The target was a plasmid stabilisation system protein from Alphaproteobacteria.

Target sequence: MIISGPAARDLDEILDYIAADNPAAAERVYKAIETAVQKLPQYPGLGRNGRHPETRELSVPGLPYLVVYHTSPDAVTILAVFHGARDLARALRERGQPG

Starting nanobody, numbered sequentially along the chain: QVQLQESGGGLVQAGGSLRLSCAASGRTYILSTMGWFRQAPGKEREFVAAINLKDGTTYDADSVKGRFAISRDNAKNTVYLQMNSLKPEDTAVYYCAALLGLTTSLAEEYYLYWGQGTQVTVSS

Modelled complex:
Amino acid sequence: MIISGPAARDLDEILDYIAADNPAAAERVYKAIETAVQKLPQYPGLGRNGRHPETRELSVPGLPYLVVYHTSPDAVTILAVFHGARDLARALRERGQPG
Amino acid sequence: QVQLQESGGGLVQAGGSLRLSCAASGRTYILSTMGWFRQAPGKEREFVAAINLKDGTTYDADSVKGRFAISRDNAKNTVYLQMNSLKPEDTAVYYCAALLGLTTSLAEEYYLYWGQGTQVTVSS
């Protein structure tokens, strides 16, 4: 499994935001996201078809986070992590994700 | 946030040894792998060594294999680079870097957190 530079920055920004008010909640959110994405190498179809071509989207159980990923025969690549679905399509267009 | 601080650089004669340290602070629970890159003047930065913080697996560049050893002290959130049999071509700024999450790639582009660097100079 590979985590892209943009996705790594998304996670860092999410955790900074949460930790400003509640450091323990930031750790719990990280662990929940980590647990959810760890399943993807074995179950790459676990998410739904993404809005962007050749992407899939995994909802993090119990939390308002969406993980955007791509699968290939060799790897699962985490492309983005977003809060709430309404910003997903806009953020993907701004990054120019290749299909 | 995560901060990385290197120490242990300096001047050493060829054939000598140095030990570099990198201490991580802040949200260290998000780190999966820590390692070392180096950059000589006028050259591209290159991978040196890395260690997986959870299982202790180590990775070495061919140019340093057998001479450098990476290790960790998870209680101190610190990794070490033991550099033995140093050569003038090992002269560089050495940077500590860290990976977020479960990535298995050691490519430089996946390292999100970087130290400021420590100079190592090997004289002949």
């Amino acid at each position: 499994m590979i985590i892209s530079g943009p996705a790594a920055r998304d996670l860092d920004e999410i955790l900074d935001y949460i930790a400003a008010d509640n450091p323990a909640a930031a750790e719990r959110v990280y662990k929940a996201i980590e647990t959810a994405v760890q399943k993807l190498p074995q179950y790459p179809g676990l998410g739904r078809n993404g809005r962007h071509p050749e992407t899939r989207e995994l909802s993090v159980p119990g939390l308002p986070y969406l993980v955007v990923y791509h699968t290939s025969p060799d790897a699962v690549t985490i492309l983005a992590v977003f809060h709430g679905a309404r910003d997903l399509a806009r953020a993907l267009r701004e990054r120019g994700q290749p299909g | 946030q995560v901060q990385l601080q290197e120490s242990g650089g300096g001047l050493v004669q060829a054939g000598g040894s140095l030990r570099l340290s990198c201490a991580a602070s802040g949200r260290t629970y998000i780190l999966s792998t820590m390692g070392w890159f180096r950059q000589a003047p006028g050259k591209e930065r290159e991978f040196v060594a890395a260690i997986n913080l959870k299982d202790g697996t180590t990775y070495d560049a061919d140019s340093v294999k057998g001479r450098f050893a990476i290790s960790r002290d998870n209680a101190k959130n610190t990794v070490y680079l033991q550099m033995n049999s140093l050569k003038p071509e090992d002269t560089a700024v050495y940077y500590c870097a860290a990976l977020l999450g479960l990535t298995t790639s050691l490519a430089e582009e996946y390292y999100l957190y970087w130290g400021q660097g420590t100079q190592v100079t090997v004289s002949s």

All structures and binding outcomes described here were predicted from computed models of the interface, and none was measured.

## Variant 1: Y29W+G101I

Binder Y29, in CDR1, lay against target E27 and Y30 and hydrogen-bonded to the E27 backbone, while G101, in CDR3, grazed target Y30. Predicted affinity was lower with Y29W+G101I, so the starting design remained the baseline. W29 reached target A26 but lost the hydrogen bond. I101 contacted target Y30 and E34, and the salt bridge from binder K54 to E34 disappeared. The lost polar contacts may have outweighed the added packing.

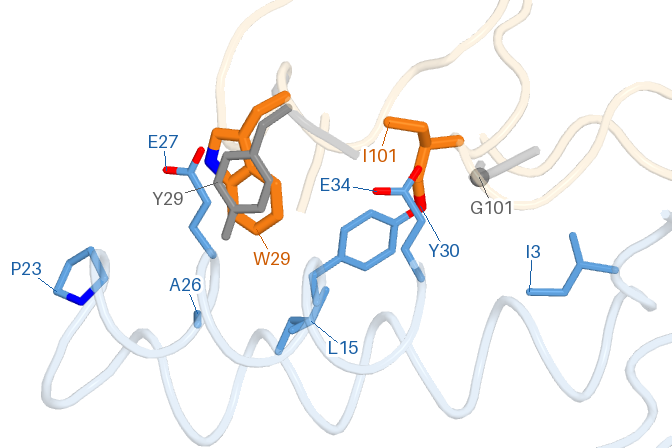
Y29W+G101I near target A26, E27, Y30 and E34, with old side chains gray, new ones orange and target residues blue. Only one of the repeated predictions is pictured each time, with dashes for its possible hydrogen bonds; some don't hold up in repeat predictions, and the text doesn't count them.

## Variant 2: T104L

T104, in CDR3, formed a backbone-to-backbone hydrogen bond with target M1. T104L left predicted affinity about the same and was not kept. The bond survived, as expected for a main-chain contact. Leucine added packing on M1, perhaps offset by binder L100 losing contact with target A8.

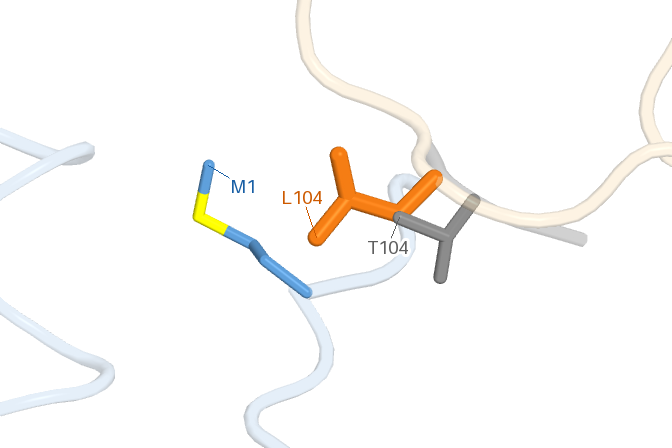
T104L beside target M1.

## Variant 3: G101I+T103F

In CDR3, G101 grazed target Y30, and T103 lightly touched target M1, I2 and I3. G101I+T103F gave a large predicted loss and was dropped. The variant could not be placed reliably on the target, so no contacts explained the result. Two bulkier side chains may have crowded the loop.

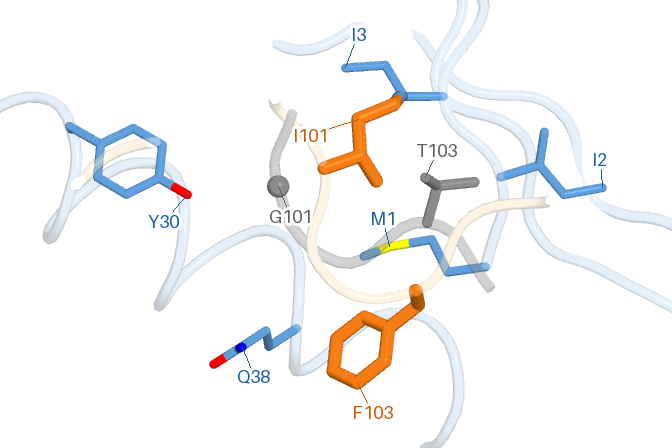
G101I+T103F near target M1, I2, I3, Y30 and Q38.

## Variant 4: L112H

L112, in CDR3, rested on target A8. With L112H the modelled interaction got stronger, and this variant became the baseline. Histidine kept the A8 contact and hydrogen-bonded to the backbone of target I3, while binder R27 gained a bond to the target D12 backbone. A ring able to both pack and hydrogen-bond probably suited this partly polar site better than leucine.

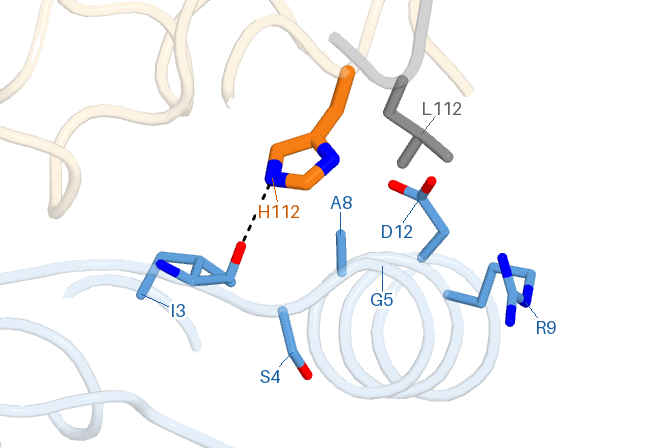
L112H near target I3, S4, G5, A8 and D12.

## Variant 5: Y110N

Y110, in CDR3, packed against target I2 in the new baseline. Y110N produced no clear change in predicted affinity and was set aside. Asparagine only brushed I2 and I3, and the backbone of binder G101 gained a hydrogen bond to target Y30. The aromatic ring appeared dispensable.

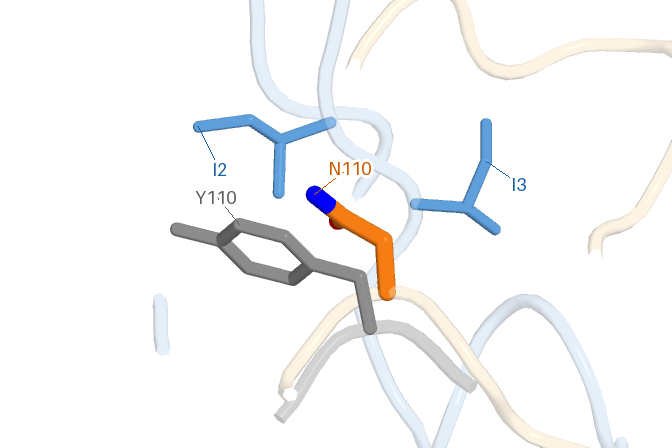
Y110N beside target I2 and I3.

## Variant 6: R27N+I30T

In CDR1, R27 formed salt bridges with target D12 and D16, bonded to the D12 backbone and packed on L15 and D16. Binder I30 lay against target Y30. Predicted affinity increased sharply with R27N+I30T, and both mutations entered the baseline.

N27 made just a hydrogen bond to D16, and T30 still touched target Y30. Binder Y29 gained packing on target A26, and H112 switched its hydrogen bond from target I3 to D12. These contacts did not readily explain so large a gain. Exposed salt bridges can contribute little once the costs of shedding water and fixing a long side chain are paid, but neither mutation was tested alone.

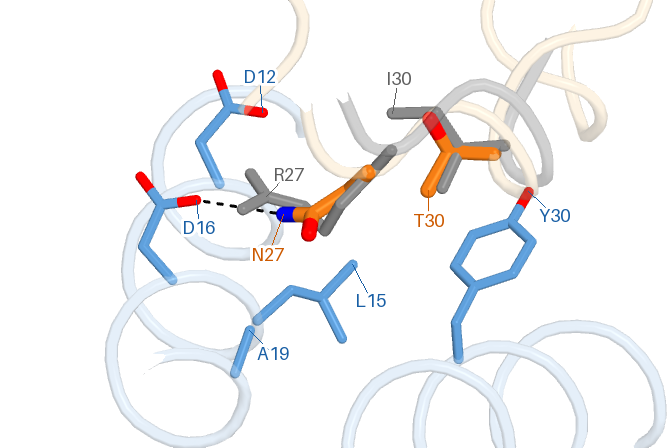
R27N+I30T near target D12, L15, D16 and Y30.

## Variant 7: T30I+S32G

Binder T30 packed on target Y30, whereas S32, also in CDR1, had no persistent target contact. T30I+S32G came out level in the prediction, and the baseline stood. I30 retained the packing and G32 stayed out of contact. Binder L102 reached target Q38, while H112 touched G5 and traded its D12 bond for the I3 backbone. Position 30 seemed to accept either branched side chain.

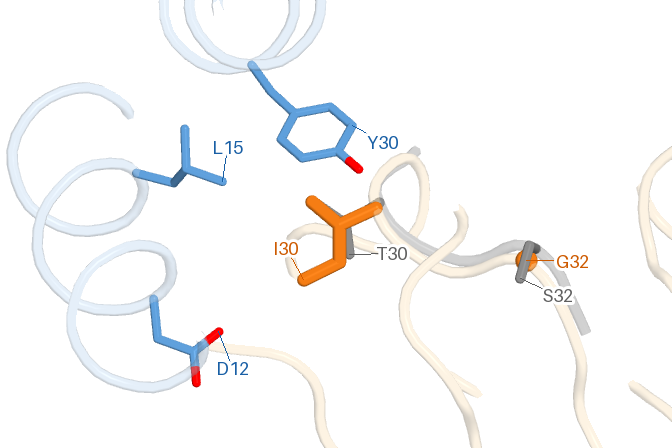
T30I+S32G near target D12, L15 and Y30.

## Variant 8: L100F

L100, in CDR3, sat against target I3 and A8. Predicted affinity was essentially unchanged by L100F, which was not adopted. Phenylalanine kept those contacts and extended to target L11 and Y30. This hydrophobic patch apparently had room for a ring, although the wider contact brought no clear benefit alone.

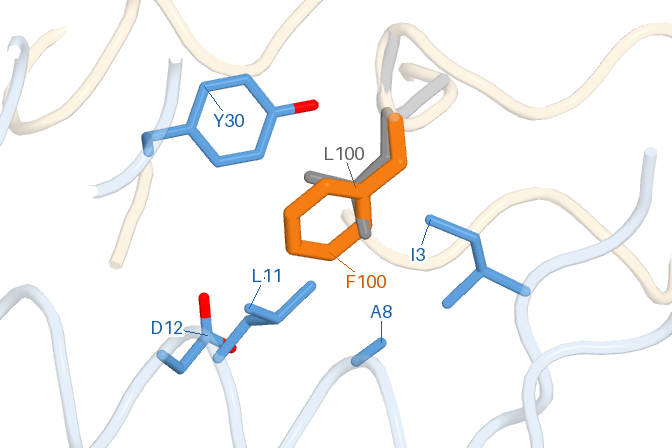
L100F among target I3, A8, L11 and Y30.

## Variant 9: T104L+Y113K

In CDR3, T104 made main-chain and side-chain hydrogen bonds to the target M1 backbone, and Y113 both packed on and hydrogen-bonded to target D12. The modelled interaction weakened with T104L+Y113K, so neither was kept. L104 retained only the main-chain bond. K113 formed a salt bridge with D12, and binder H112 shifted from D12 toward target I3 and S4. Because T104L had been neutral on an earlier baseline, losing the tyrosine was the likelier cause, though this was not isolated.

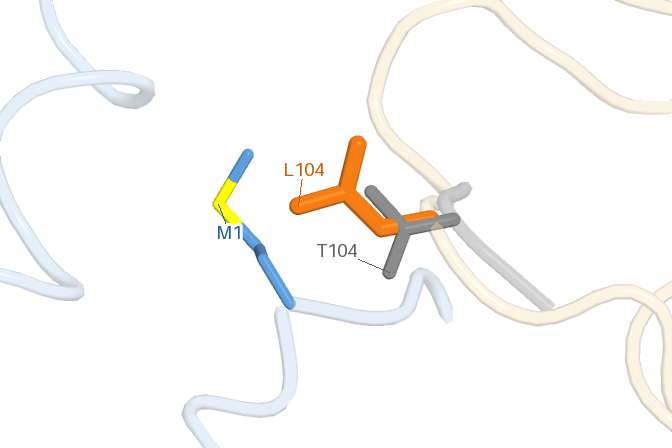
T104L beside target M1.

## Variant 10: T57I

T57, in CDR2, had no lasting contact with the target. T57I made no appreciable difference to predicted affinity and was not retained. Isoleucine also stayed clear of the target, consistent with a position outside the interface.

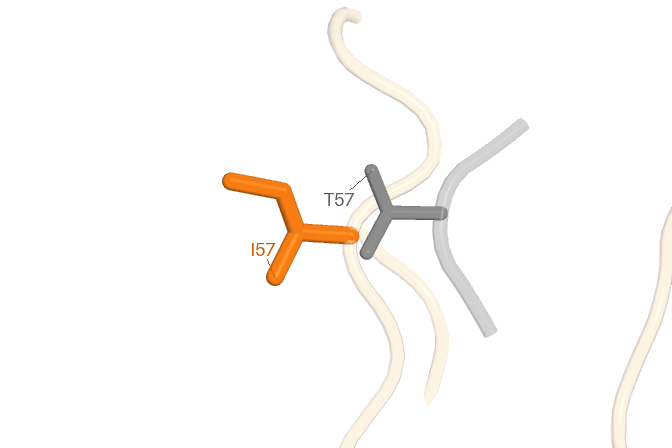
T57I, with no target residue close enough to be drawn.

## Variant 11: N27W+G101F+L102N+Y110M

Binder N27 hydrogen-bonded to target D16, G101 grazed Y30 and E34, L102 packed on E34 and V37, and Y110 touched I2. N27W+G101F+L102N+Y110M came out far behind in the prediction and was discarded.

W27 added packing around target L15, D16 and A19, and M110 kept the I2 contact. F101 spread across target M1, I3, L11, Y30, E34 and V37, but N102 made little contact and binder T104 lost its main-chain bond to M1. The new ring may have displaced CDR3, although no single mutation could be blamed.

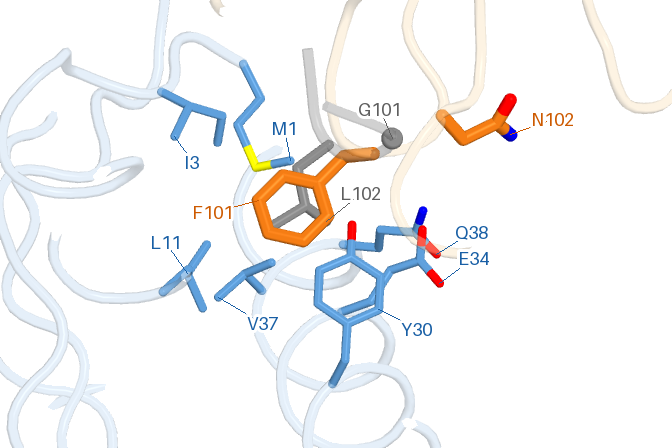
G101F+L102N near target M1, I3, Y30, E34 and V37.

## Variant 12: N27R+Y29W+L100I+L102G

Binder N27 bonded to target D16, and Y29 lay along A26, E27 and Y30. L100 packed on target I3 and A8, and L102 on E34 and V37. Predicted affinity decreased with N27R+Y29W+L100I+L102G, leaving the baseline in place.

R27 regained its salt bridges, W29 additionally reached target L15, and I100 kept the leucine's contacts. G102 lost steady contact, and binder T103 replaced T104 in bonding to target M1. Removing the side chain at 102 may have loosened the loop, but the other mutations could also have contributed.

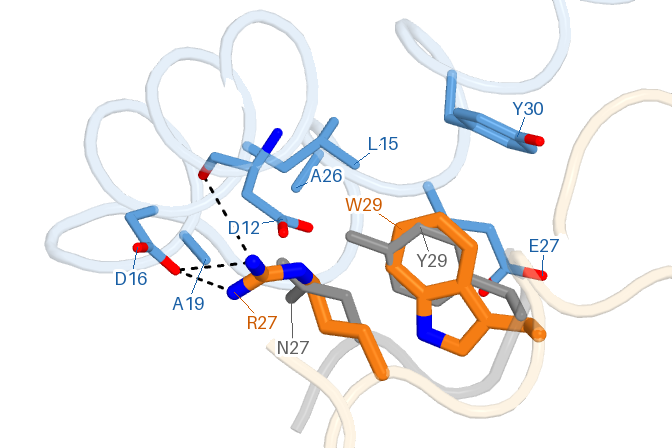
N27R+Y29W near target D12, L15, D16, A26, E27 and Y30.

## Variant 13: Y29K+T30H+L100F+Y113W

Binder Y29 covered target A26, E27 and Y30, and T30 also touched Y30. L100 met target I3 and A8, and Y113 bonded to D12. A large predicted loss followed Y29K+T30H+L100F+Y113W, and it was not pursued. The model gave no trustworthy binding position from which to read contacts. L100F had been tolerated alone, which pointed toward the other mutations or the combination.

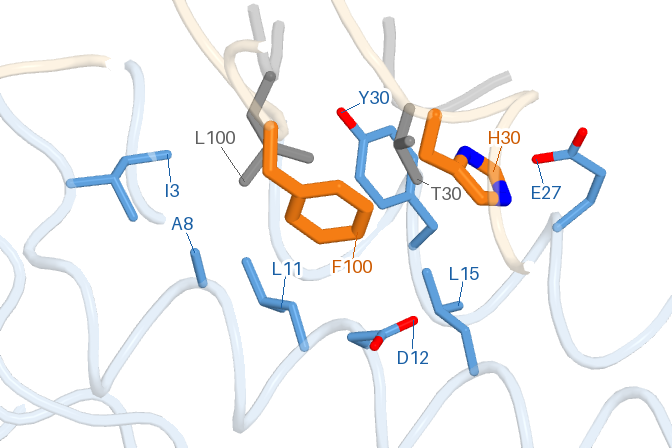
T30H+L100F near target I3, A8, L11 and Y30.

## Variant 14: T30S+L100F+G101R+Y110E

Binder T30 packed on target Y30, L100 on I3 and A8, and Y110 on I2, while G101 skimmed Y30 and E34. The modelled interaction became much weaker with T30S+L100F+G101R+Y110E, and the baseline was retained.

S30 and R101 both contacted target Y30, and R101 formed a salt bridge with E34. F100 reached L11 and Y30 but lost I3, and E110 only brushed I2 and I3. The cause was unclear, although every variant replacing G101 had fallen behind, suggesting that the loop benefited from glycine's small size or flexibility.

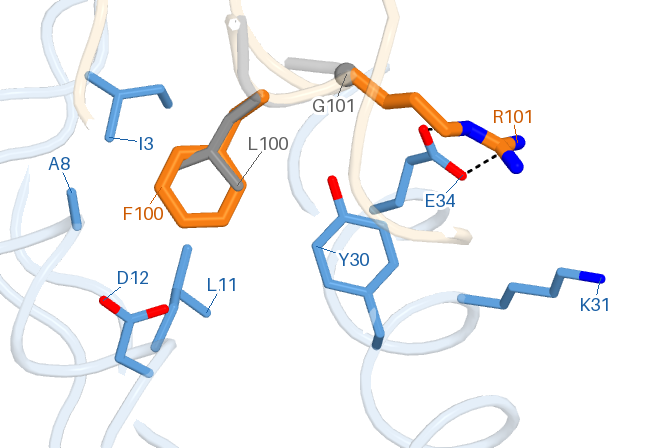
L100F+G101R near target A8, L11, Y30 and E34.

## Variant 15: T30I+S32G+L100F+Y110N

Binder T30 touched target Y30, S32 had no stable contact, L100 packed on I3 and A8, and Y110 rested on I2. T30I+S32G+L100F+Y110N came out ahead in the prediction, and all four mutations passed into the baseline.

F100 bridged target I3, A8, L11 and Y30, and I30 stayed on Y30. G32 remained out of contact, and N110 merely grazed I2. Binder L102 gained target Q38, and H112 exchanged its D12 bond for the I3 backbone. These changes had been neutral in variants 5, 7 and 8, so small benefits may have added up.

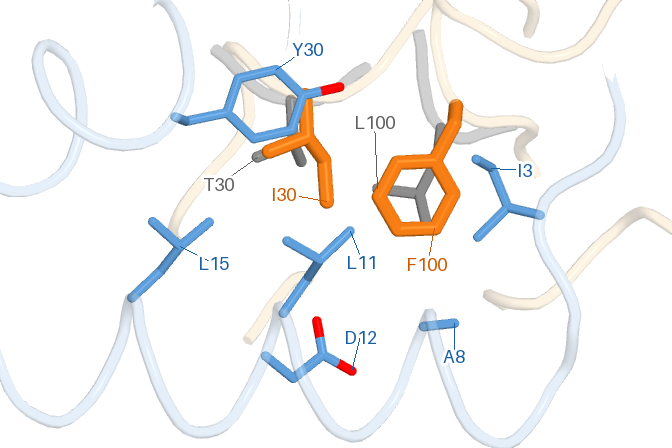
T30I+L100F near target I3, A8, L11 and Y30.

## Variant 16: Y29R

Binder Y29 lay across the target helix at A26, E27 and Y30. Predicted affinity was much lower with Y29R, which was rejected. Arginine packed only on E27, without forming a salt bridge, and binder L102 lost contact with target Q38. This surface probably needed a flat ring more than a complementary charge.

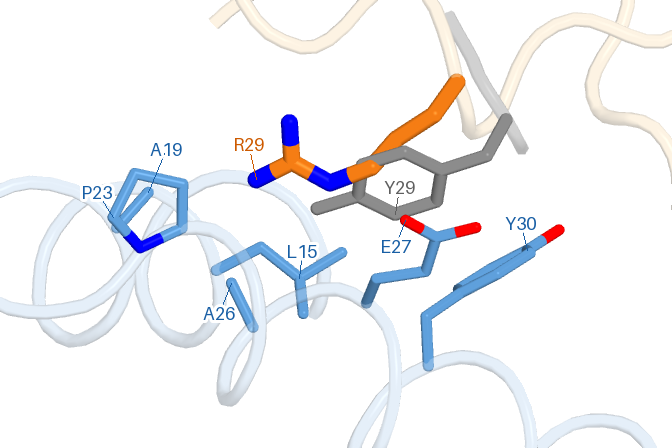
Y29R near target A26, E27 and Y30.

## Variant 17: N27W+L102I+N110I+H112F

Binder N27 bonded to target D16, L102 packed on I3, E34, V37 and Q38, and N110 grazed I2. H112 bonded to the target I3 backbone and touched S4 and A8. Predicted affinity decreased steeply with N27W+L102I+N110I+H112F, so the baseline was unchanged.

W27 packed on target L15, D16 and A19 without the hydrogen bond. I102 lost Q38 but made a backbone bond to target Y30, and I110 packed on I2. F112 lay against A8, R9 and D12, unable to bond to I3 as histidine had, while binder Q1 and Y113 lost their packing on D12. Trading hydrogen bonds for hydrophobic bulk plausibly contributed.

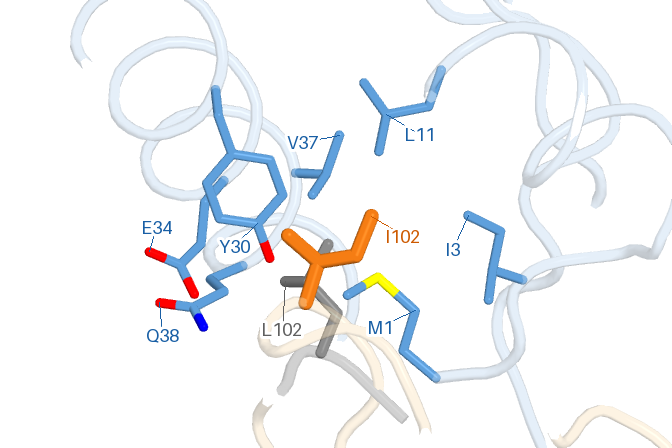
L102I near target I3, Y30, E34, V37 and Q38.

## Variant 18: L102E

Binder L102 nestled against target I3, E34, V37 and Q38. L102E caused a large predicted loss and was not kept. Glutamate hydrogen-bonded to Q38 but gave up the packing and placed a negative charge beside E34. Binder T103 again replaced T104 in bonding to target M1, and Y29 lost target A26. Charge repulsion and lost hydrophobic contact probably shifted the loop.

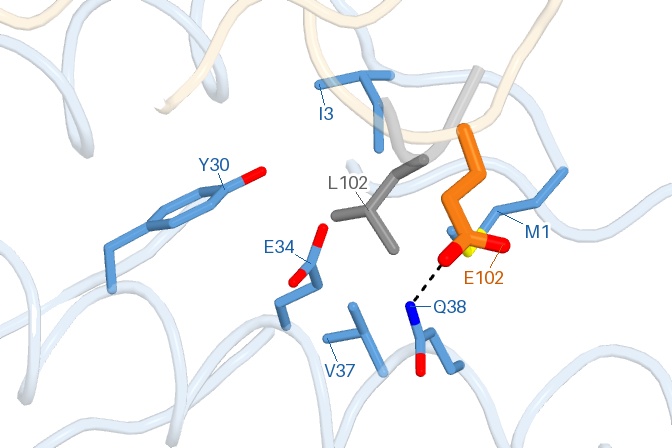
L102E near target I3, E34, V37 and Q38.

## Final design

Variant 15 was the best design overall, differing from the start by R27N+S32G+L100F+Y110N+L112H. Its predicted affinity was much higher than that of the starting nanobody, and its interface was modelled with confidence.

Final sequence: QVQLQESGGGLVQAGGSLRLSCAASGNTYILGTMGWFRQAPGKEREFVAAINLKDGTTYDADSVKGRFAISRDNAKNTVYLQMNSLKPEDTAVYYCAALFGLTTSLAEENYHYWGQGTQVTVSS

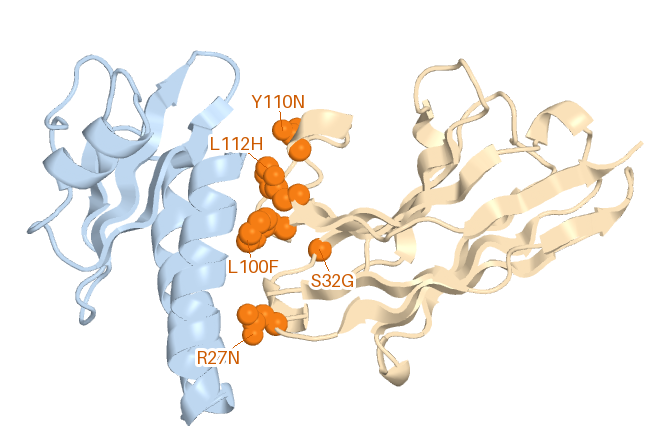
The final complex, with the target pale blue, the binder pale orange and side chains that differ from the start shown as orange spheres.

The predictions favored a hydrophobic center supplied by CDR3: phenylalanine or leucine at binder position 100 against target I3 and A8, and leucine at 102 against I3, E34, V37 and Q38. In CDR1, they favored tyrosine at 29 across target A26, E27 and Y30, with isoleucine or threonine at 30. Around this center, the preferred contacts were hydrogen bonds from uncharged groups: binder N27 and the Q1 backbone to target D16, Y113 to D12, H112 to the I3 backbone or D12, and the main chain at 104 to M1. Binder positions 57 and 110 tolerated the single mutations tried.

The clearest changes to avoid were arginine at 29 and glutamate at 102, each of which alone caused a large predicted loss. Replacing G101 or Y113, or placing tryptophan at 27 or 29, also accompanied predicted losses, though only in combinations. Extra salt bridges and broader contact did not by themselves signal higher predicted affinity for this target.